The starting design is a nanobody (VHH) modelled against a lipocalin-like domain-containing protein from Hymenobacter. All structures and binding changes described here are computed, and none has been checked by experiment.

Target: MKVLSYASLVLAATLFSACAKQDVAPEQASVVGSWQWQSSFCGWGGASSPATTGTSRQLLIGADGQAKMLENGVLRYTTPYVLSRHTSRLKNQEADFITFTAQQREYMVELNLQTRTLSLADDAYDGCSETYASANL

Starting nanobody: QVQLQESGGGLVQAGGSLRLSCAASGSISGINGYGWYRQAPGKEREFVAAILSDGSTNYADSVKGRFTISRDNAKNTVYLQMNSLKPEDTAVYYCAVRIFDYPPRLYWGQGTQVTVSS

Backbone model:
Amino acid sequence: MKVLSYASLVLAATLFSACAKQDVAPEQASVVGSWQWQSSFCGWGGASSPATTGTSRQLLIGADGQAKMLENGVLRYTTPYVLSRHTSRLKNQEADFITFTAQQREYMVELNLQTRTLSLADDAYDGCSETYASANL
Amino acid sequence: QVQLQESGGGLVQAGGSLRLSCAASGSISGINGYGWYRQAPGKEREFVAAILSDGSTNYADSVKGRFTISRDNAKNTVYLQMNSLKPEDTAVYYCAVRIFDYPPRLYWGQGTQVTVSS
Repeated sequence: MKVLSYASLVLAATLFSACAKQDVAPEQASVVGSWQWQSSFCGWGGASSPATTGTSRQLLIGADGQAKMLENGVLRYTTPYVLSRHTSRLKNQEADFITFTAQQREYMVELNLQTRTLSLADDAYDGCSETYASANL
Repeated sequence: QVQLQESGGGLVQAGGSLRLSCAASGSISGINGYGWYRQAPGKEREFVAAILSDGSTNYADSVKGRFTISRDNAKNTVYLQMNSLKPEDTAVYYCAVRIFDYPPRLYWGQGTQVTVSS
């Protein structure tokens, strides 16, 4: 077994990954894409999903600055969007936000690149949060 | 937009009762539920009670058996009947309504003061 050869490759990849992570703000650059709705949770309103509602939703965030919401393949809205960074009232720390300007709605936005999931959450006590997965082919 | 108007607050002796009302108006198509919250001086806003569109109810443990949430759908009004009031119930009471959207939106009233004297 040549563990030294494997360990060397792993170490090099780890160092490169660490450097790239510190130099980039991937959340803003990586929100563009097609996002399949997985679940919502609302305070005292409970959880919902495609399984519980019998509906599917897809959020399309375009590089052109437009976002679209589809429900069961039907376009429900199109909105310009703006990314920003400011203090979250819930977390009392800096967070990333996406604003759907025609919908007059702002979300805290979180992107997990390892799981390829997007979270959109109200910055409000007992608000709603939603989880989306990247729509892979 | 949604407007919420609370009423029925005031000063009451411990052991007494009050009935709060909150009327919703404006863009109120698709109500998912009503809620009541309260905030005492120096404390965080806390959940009190909710009634969902299917009629199910939820209560904070501190008010179970003393408070009752109800609604009149024809008037788009939620009520909070508060019995056996304690000084610890002293707070500003806020109504809330949850309206369908993607996901649902939560709207707040401006609050009504309830003061329970010993």

Residues are numbered sequentially along each chain, not by an antibody scheme. The binder surrounds the target's loop residue Trp44 with framework Tyr37 and Phe47, CDR2 Ala50 and Leu52, and CDR3 Arg98 and Leu106. Binder residues 102 to 105, also in CDR3, reach toward target Arg57, Arg105, Tyr107 and Glu130. Each design is built on and compared with the template, the best design so far.

Is Tyr34Met/Gly35Tyr/Tyr102Gly/Arg105Tyr an improvement over the starting template?

Result: No, it is predicted to be a large step backward. No reliable pose emerges. Glycine removes the ring at binder position 102 that lay against target Arg57 and Arg76 and hydrogen-bonded to Glu71. That may be costly, but the two CDR1 mutations beside target Trp44 and the loss of binder Arg105 could also contribute.

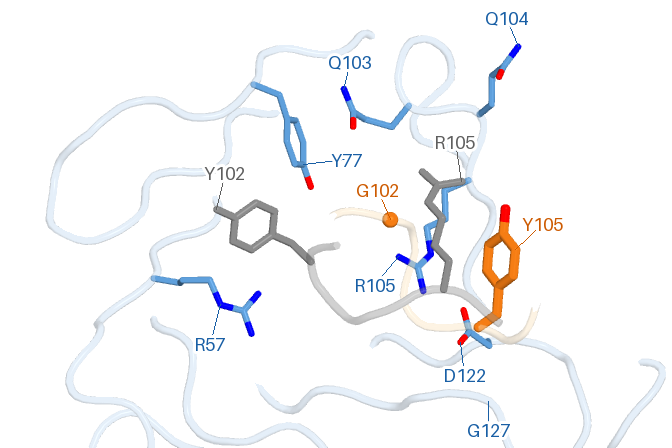
Tyr102Gly and Arg105Tyr laid onto the earlier pose near target Arg57, Tyr77 and Arg105, with old side chains gray, new ones orange and target residues blue. Here and below, any dashes link polar atoms that lie close in one sampled model; the text goes by what most predictions agree on, which may be fewer bonds.

Is Pro103Ile, in CDR3, favourable or unfavourable for binding?

Result: Strongly unfavourable, by prediction. The proline rested on target Arg105, Tyr107, Cys128 and Glu130, with a backbone hydrogen bond to that arginine. The isoleucine design cannot be placed with confidence, perhaps because a side chain branched so near the backbone fits this turn poorly.

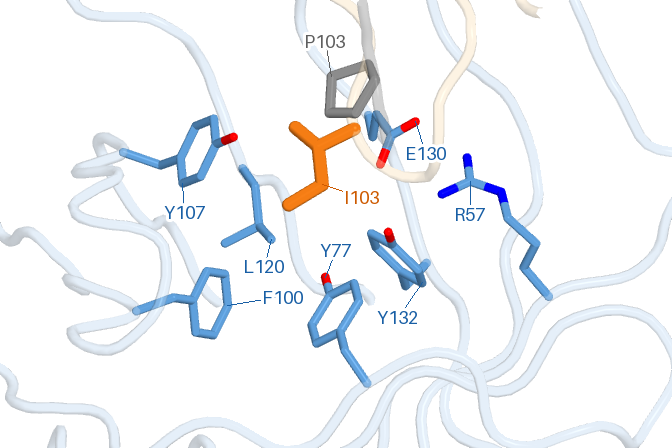
Pro103Ile with target Tyr107, Leu120 and Glu130.

Would Leu52Asp/Phe100Leu/Tyr102Phe/Pro104Tyr help or hurt the interaction?

Result: It is expected to help, and this becomes the template. The pose shifts. Asp52 hydrogen-bonds to target Trp44, which leucine only leaned on. Phe102 gives up the bond to target Glu71 and settles against Met69, Tyr77 and Tyr132, a hydrophobic surface suited to a plain ring. Tyr104 reaches target Ser40, Ser48 and Arg57, while Leu100 just grazes Arg57. Binder Tyr37 trades its bonds to target Trp44 and Asp126 for one to the Gly43 backbone, and binder Arg98 now bonds to the backbone of target Cys42 and Trp44. No single mutation can take the credit.

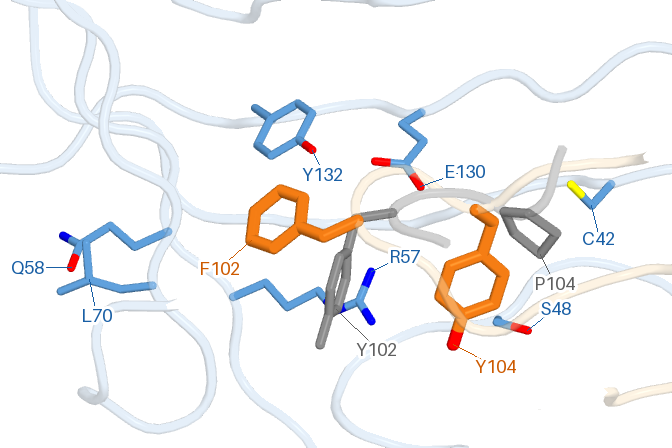
Tyr102Phe and Pro104Tyr with target Ser48, Arg57, Glu130 and Tyr132.

Does Tyr34Gln/Gly35Leu/Ala50Gly/Arg98Gly give tighter, looser or the same binding?

Result: Much looser in the prediction, with no dependable pose. All four positions border target Trp44. Glycine at 98 cannot make arginine's bonds to that loop's backbone, a plausible cause, though the other mutations also reshape the tryptophan's surroundings.

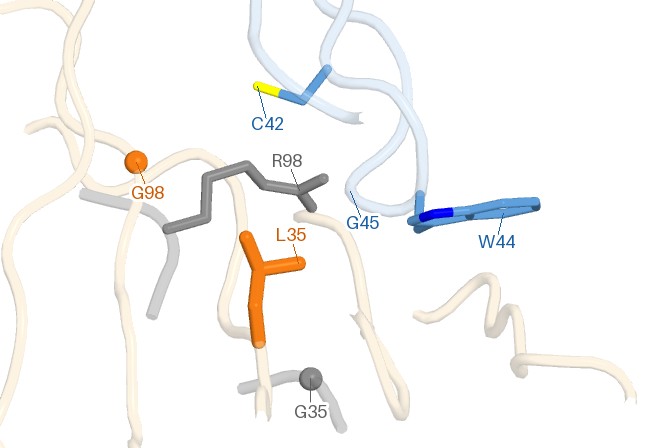
Arg98Gly and Gly35Leu with target Cys42, Trp44 and Gly45.

Does Asp101Glu/Tyr104Lys, in CDR3, improve on the template?

Result: No, modelled binding is far worse, and the pose is uncertain. Asp101 formed a salt bridge with target Arg105, and Tyr104 lay against target Ser40, Ser48 and Arg57. Glutamate keeps the charge, whereas lysine replaces a ring with a positive charge near Arg57, making it the likelier culprit.

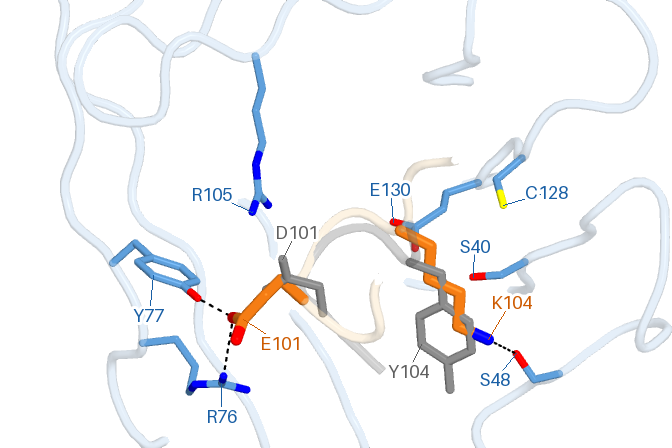
Tyr104Lys and Asp101Glu with target Ser40, Ser48, Arg105 and Glu130.

Is Asp101Glu/Pro103Met favourable or unfavourable?

Result: Favourable, as computed, and it is the new template. Met103 keeps proline's contacts with target Tyr107 and Glu130 and extends to Leu120. Its flexible, unbranched chain may fit where isoleucine, on an earlier template, did not. Glu101 loses the salt bridge and only brushes target Tyr77, while binder Phe102 gains target Thr79 and Phe100 and a backbone bond to Arg57. The gain belongs to the pair, but glutamate's tolerance here adds suspicion to Lys104 in the previous design.

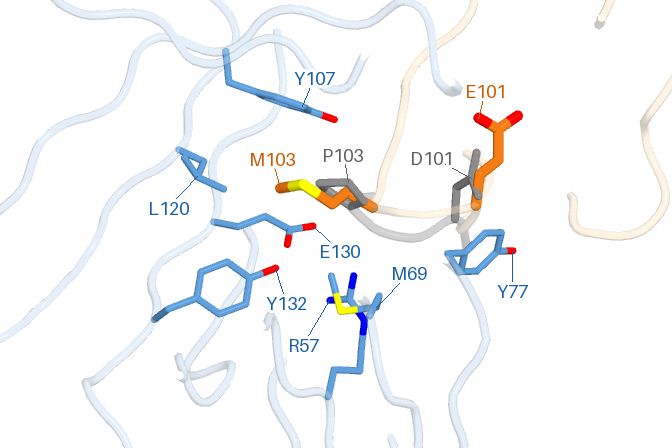
Pro103Met and Asp101Glu with target Tyr77, Tyr107, Leu120 and Glu130.

Would Gly33Leu/Tyr34Glu, in CDR1, help or hurt?

Result: It is predicted to hurt. Both original residues sat at the fringe of target Trp44. Leu33 merely skims target Gly45, and Glu34 finds no lasting partner. The harm may be indirect, since binder Asp52 loses its bond to Trp44 and binder Arg98 loses part of its hold on the same loop.

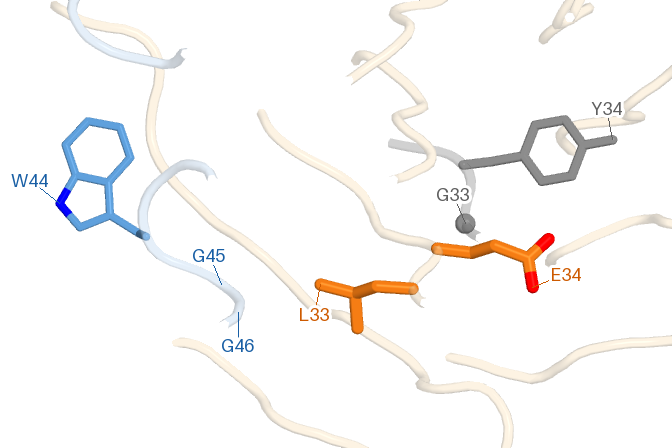
Gly33Leu and Tyr34Glu with target Trp44, Gly45 and Gly46.

What is the verdict on Phe102Leu/Tyr104Asp: tighter, looser or the same?

Result: Far looser, according to the model. Leu102 keeps target Tyr77 and Phe100 but misses Met69, Thr79 and Gln103, which the larger ring reached. Asp104 hydrogen-bonds to target Ser40, yet gives up tyrosine's packing on Trp37 and Cys42 and brings a negative charge close to Glu130. Lost packing and repulsion could both matter.

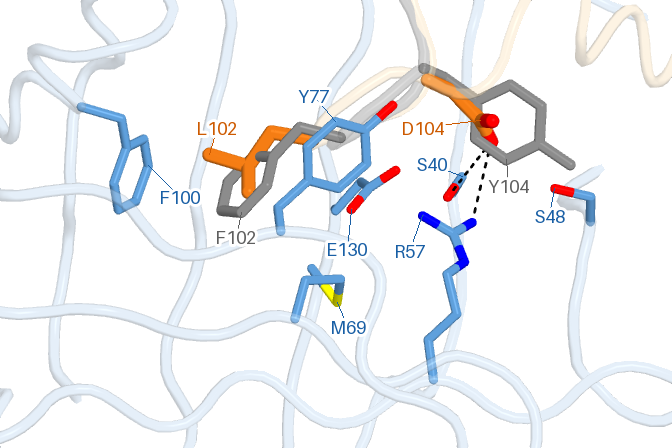
Tyr104Asp and Phe102Leu with target Ser40, Tyr77, Phe100 and Glu130.

Is Arg98Pro/Met103Leu an improvement over the template?

Result: No, a major setback is predicted. Leu103 retains methionine's partners and adds target Phe100. Pro98 still touches target Cys42 and Trp44 but cannot donate hydrogen bonds to their backbone, and binder Asp52 lets go of Trp44 too. The contacts point toward position 98, without proving it.

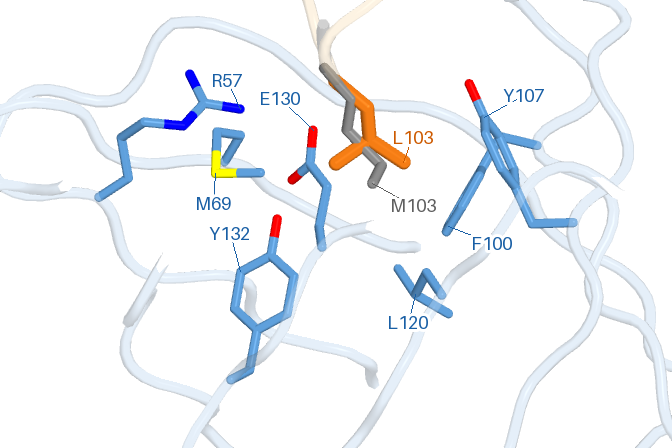
Met103Leu with target Phe100, Tyr107, Leu120 and Glu130.

Is Tyr34Met on its own favourable or unfavourable?

Result: The prediction is favourable, and the mutation joins the template. Methionine, like tyrosine, makes only glancing contact with target Trp44, so the contacts do not explain the gain.

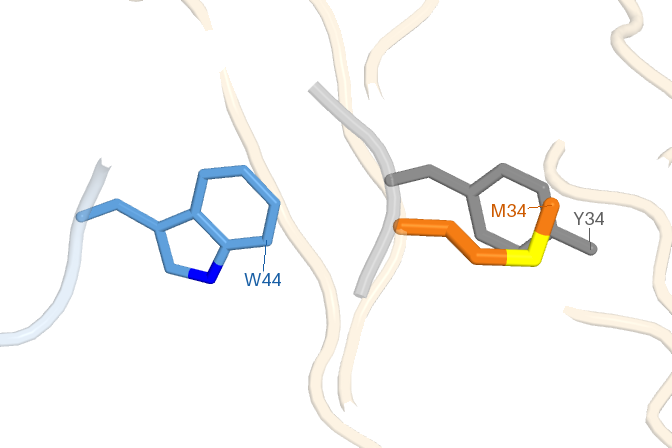
Tyr34Met beside target Trp44.

Would Asp52Tyr, in CDR2, help or hurt?

Result: It is expected to hurt badly. Tyrosine stacks up new contacts, lying against target Trp44 and bonding to the Gly45 backbone, but aspartate's hydrogen bond to Trp44 disappears. So do binder Arg98's bonds to the target backbone. The bulky ring probably disturbs how the whole loop is held.

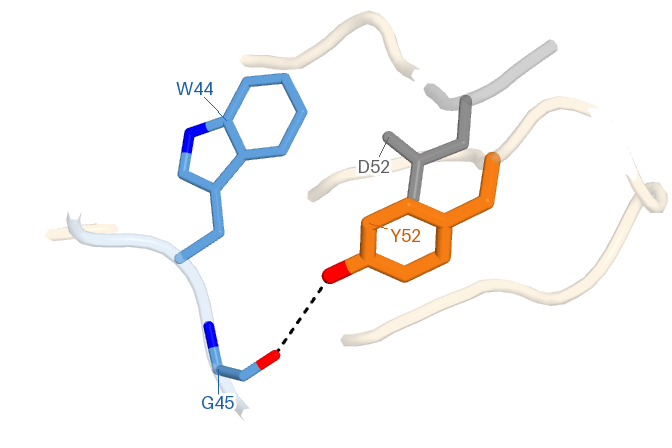
Asp52Tyr with target Trp44 and Gly45.

Does Gly33Asn/Arg105Glu make binding tighter, looser or the same?

Result: Much looser, as modelled. Locally the chemistry looks attractive: binder Glu105 turns a like-charge pairing with target Arg105 into a salt bridge and bonds to target Tyr107, while Asn33 presses more closely on target Trp44. However, binder Asp52 and Arg98 lose their hydrogen bonds to the Trp44 loop, which apparently outweighs those gains. Either mutation could be responsible.

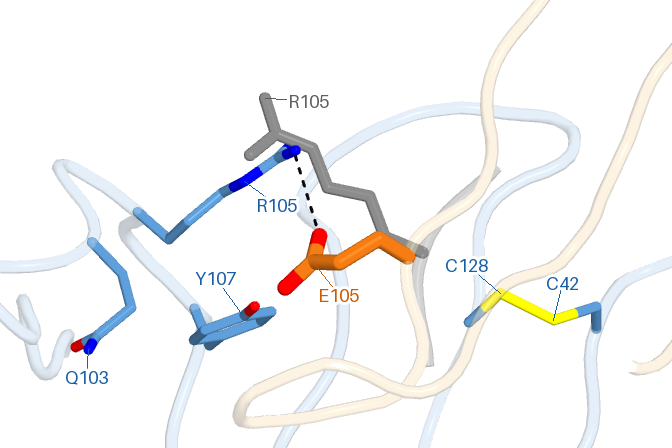
Arg105Glu with target Gln103, Arg105 and Tyr107.

Does Arg98Tyr/Met103Leu/Tyr104Pro/Arg105Ser improve on the template?

Result: No, predicted binding falls sharply, and no trustworthy pose remains. This rewrite of CDR3 again removes Arg98 from target Cys42 and Trp44, while altering the residues facing target Leu120, Ser40 and Arg105. Their separate effects cannot be read here.

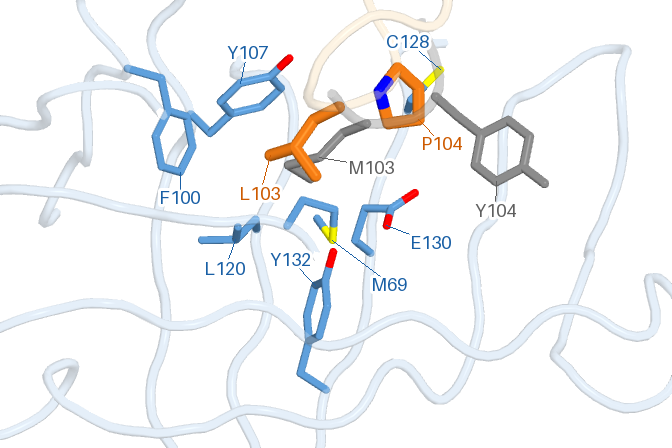
Met103Leu and Tyr104Pro with target Tyr107, Leu120, Cys128 and Glu130.

Is Asp52Gly/Leu106Arg favourable or unfavourable?

Result: Markedly unfavourable in the computation. Gly52 has no side chain to bond with target Trp44. In CDR3, Arg106 bonds to the backbone of target Cys42 and Asp126 but loses leucine's packing against Cys42 and Cys128. Binder Tyr37 also releases target Gly43, and binder Arg45 loses its salt bridge to target Asp126, possibly displaced by the new arginine.

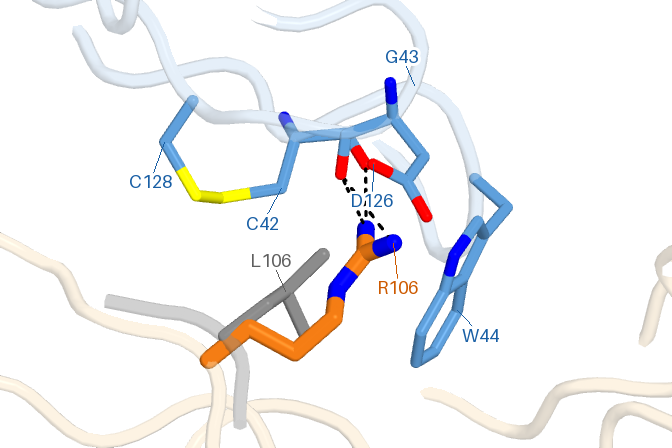
Leu106Arg with target Cys42, Trp44, Asp126 and Cys128.

Would Tyr104Pro alone help or hurt?

Result: Neither, really; predicted binding is about the same, and the template keeps tyrosine. Proline leaves target Trp37 and Ser40 but stays on Cys42, and its backbone bonds to target Arg105 instead of Glu130. Binder Met103 gains target Leu59, Met69 and Phe100, which may compensate. A ring as large as tyrosine's is evidently not required at 104.

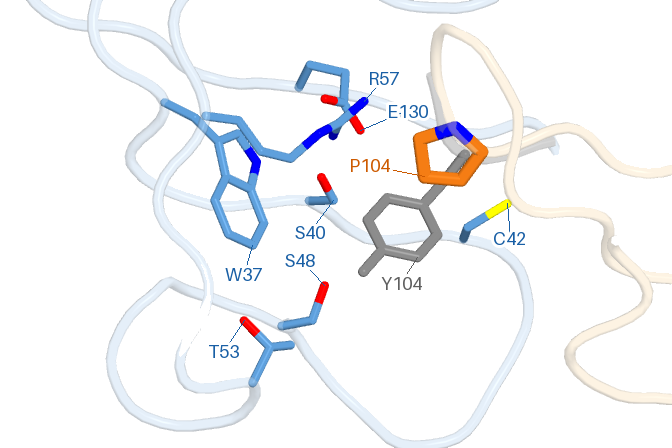
Tyr104Pro with target Trp37, Ser40, Cys42 and Glu130.

What is the verdict on Leu100Phe/Arg105Pro: tighter, looser or the same?

Result: Far looser, by prediction. Binder position 100 moves from the edge of target Arg57, Glu71 and Tyr77 onto Thr53, and Pro105 scarcely reaches target Arg105. The pose shifts, breaking the links from binder Tyr37, Arg45 and Asp52 to target Gly43, Asp126 and Trp44, respectively. Some bonds of the starting pose return but seem a poor exchange.

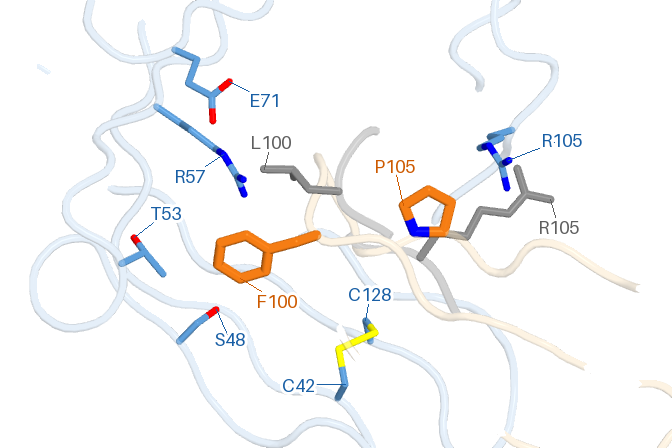
Leu100Phe and Arg105Pro with target Thr53, Arg57 and Arg105.

The best design overall carries Tyr34Met/Leu52Asp/Phe100Leu/Asp101Glu/Tyr102Phe/Pro103Met/Pro104Tyr. It has a confidently modelled interface and is predicted to bind far better than the start.

Final nanobody: QVQLQESGGGLVQAGGSLRLSCAASGSISGINGMGWYRQAPGKEREFVAAIDSDGSTNYADSVKGRFTISRDNAKNTVYLQMNSLKPEDTAVYYCAVRILEFMYRLYWGQGTQVTVSS

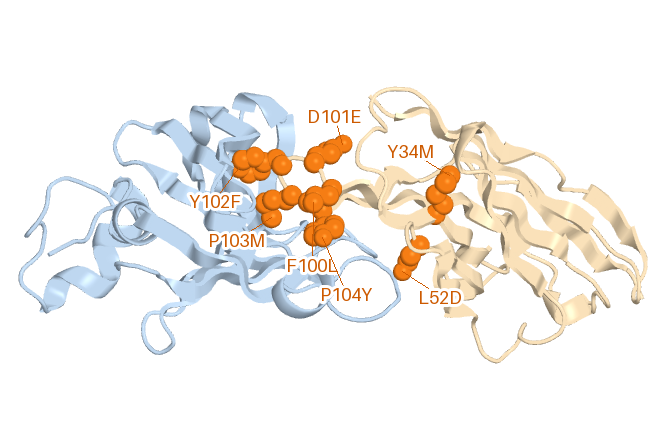
The whole final complex, with the target pale blue, the binder pale orange and side chains that differ from the start as orange spheres.

The predictions favor, above all, a secure hold on the target loop from Cys42 to Trp44. Binder Tyr37, Phe47, Ala50 and Leu106 supply nonpolar packing around the tryptophan, a compact aspartate at 52 hydrogen-bonds to it, and Arg98 and Tyr37 bind the loop's backbone. Nearby, binder Arg45 and Trp108 engage target Asp126.

They also favor hydrophobic side chains in CDR3: phenylalanine at 102 against target Leu59, Met69, Tyr77 and Phe100, methionine at 103 reaching target Leu120, and tyrosine or proline at 104 beside target Cys42. Methionine at binder position 34 is preferred to tyrosine for reasons the contacts leave open.

The clearest things to avoid are tyrosine at binder position 52 and, at least in the starting pose, isoleucine at 103. Designs that put a charge at 104, enlarge Gly33 or Gly35, or replace Arg98 or Arg105 are also predicted to bind worse, though those mutations always come with others. New contacts, even a salt bridge, do not appear to repay a loosened grip on the Trp44 loop.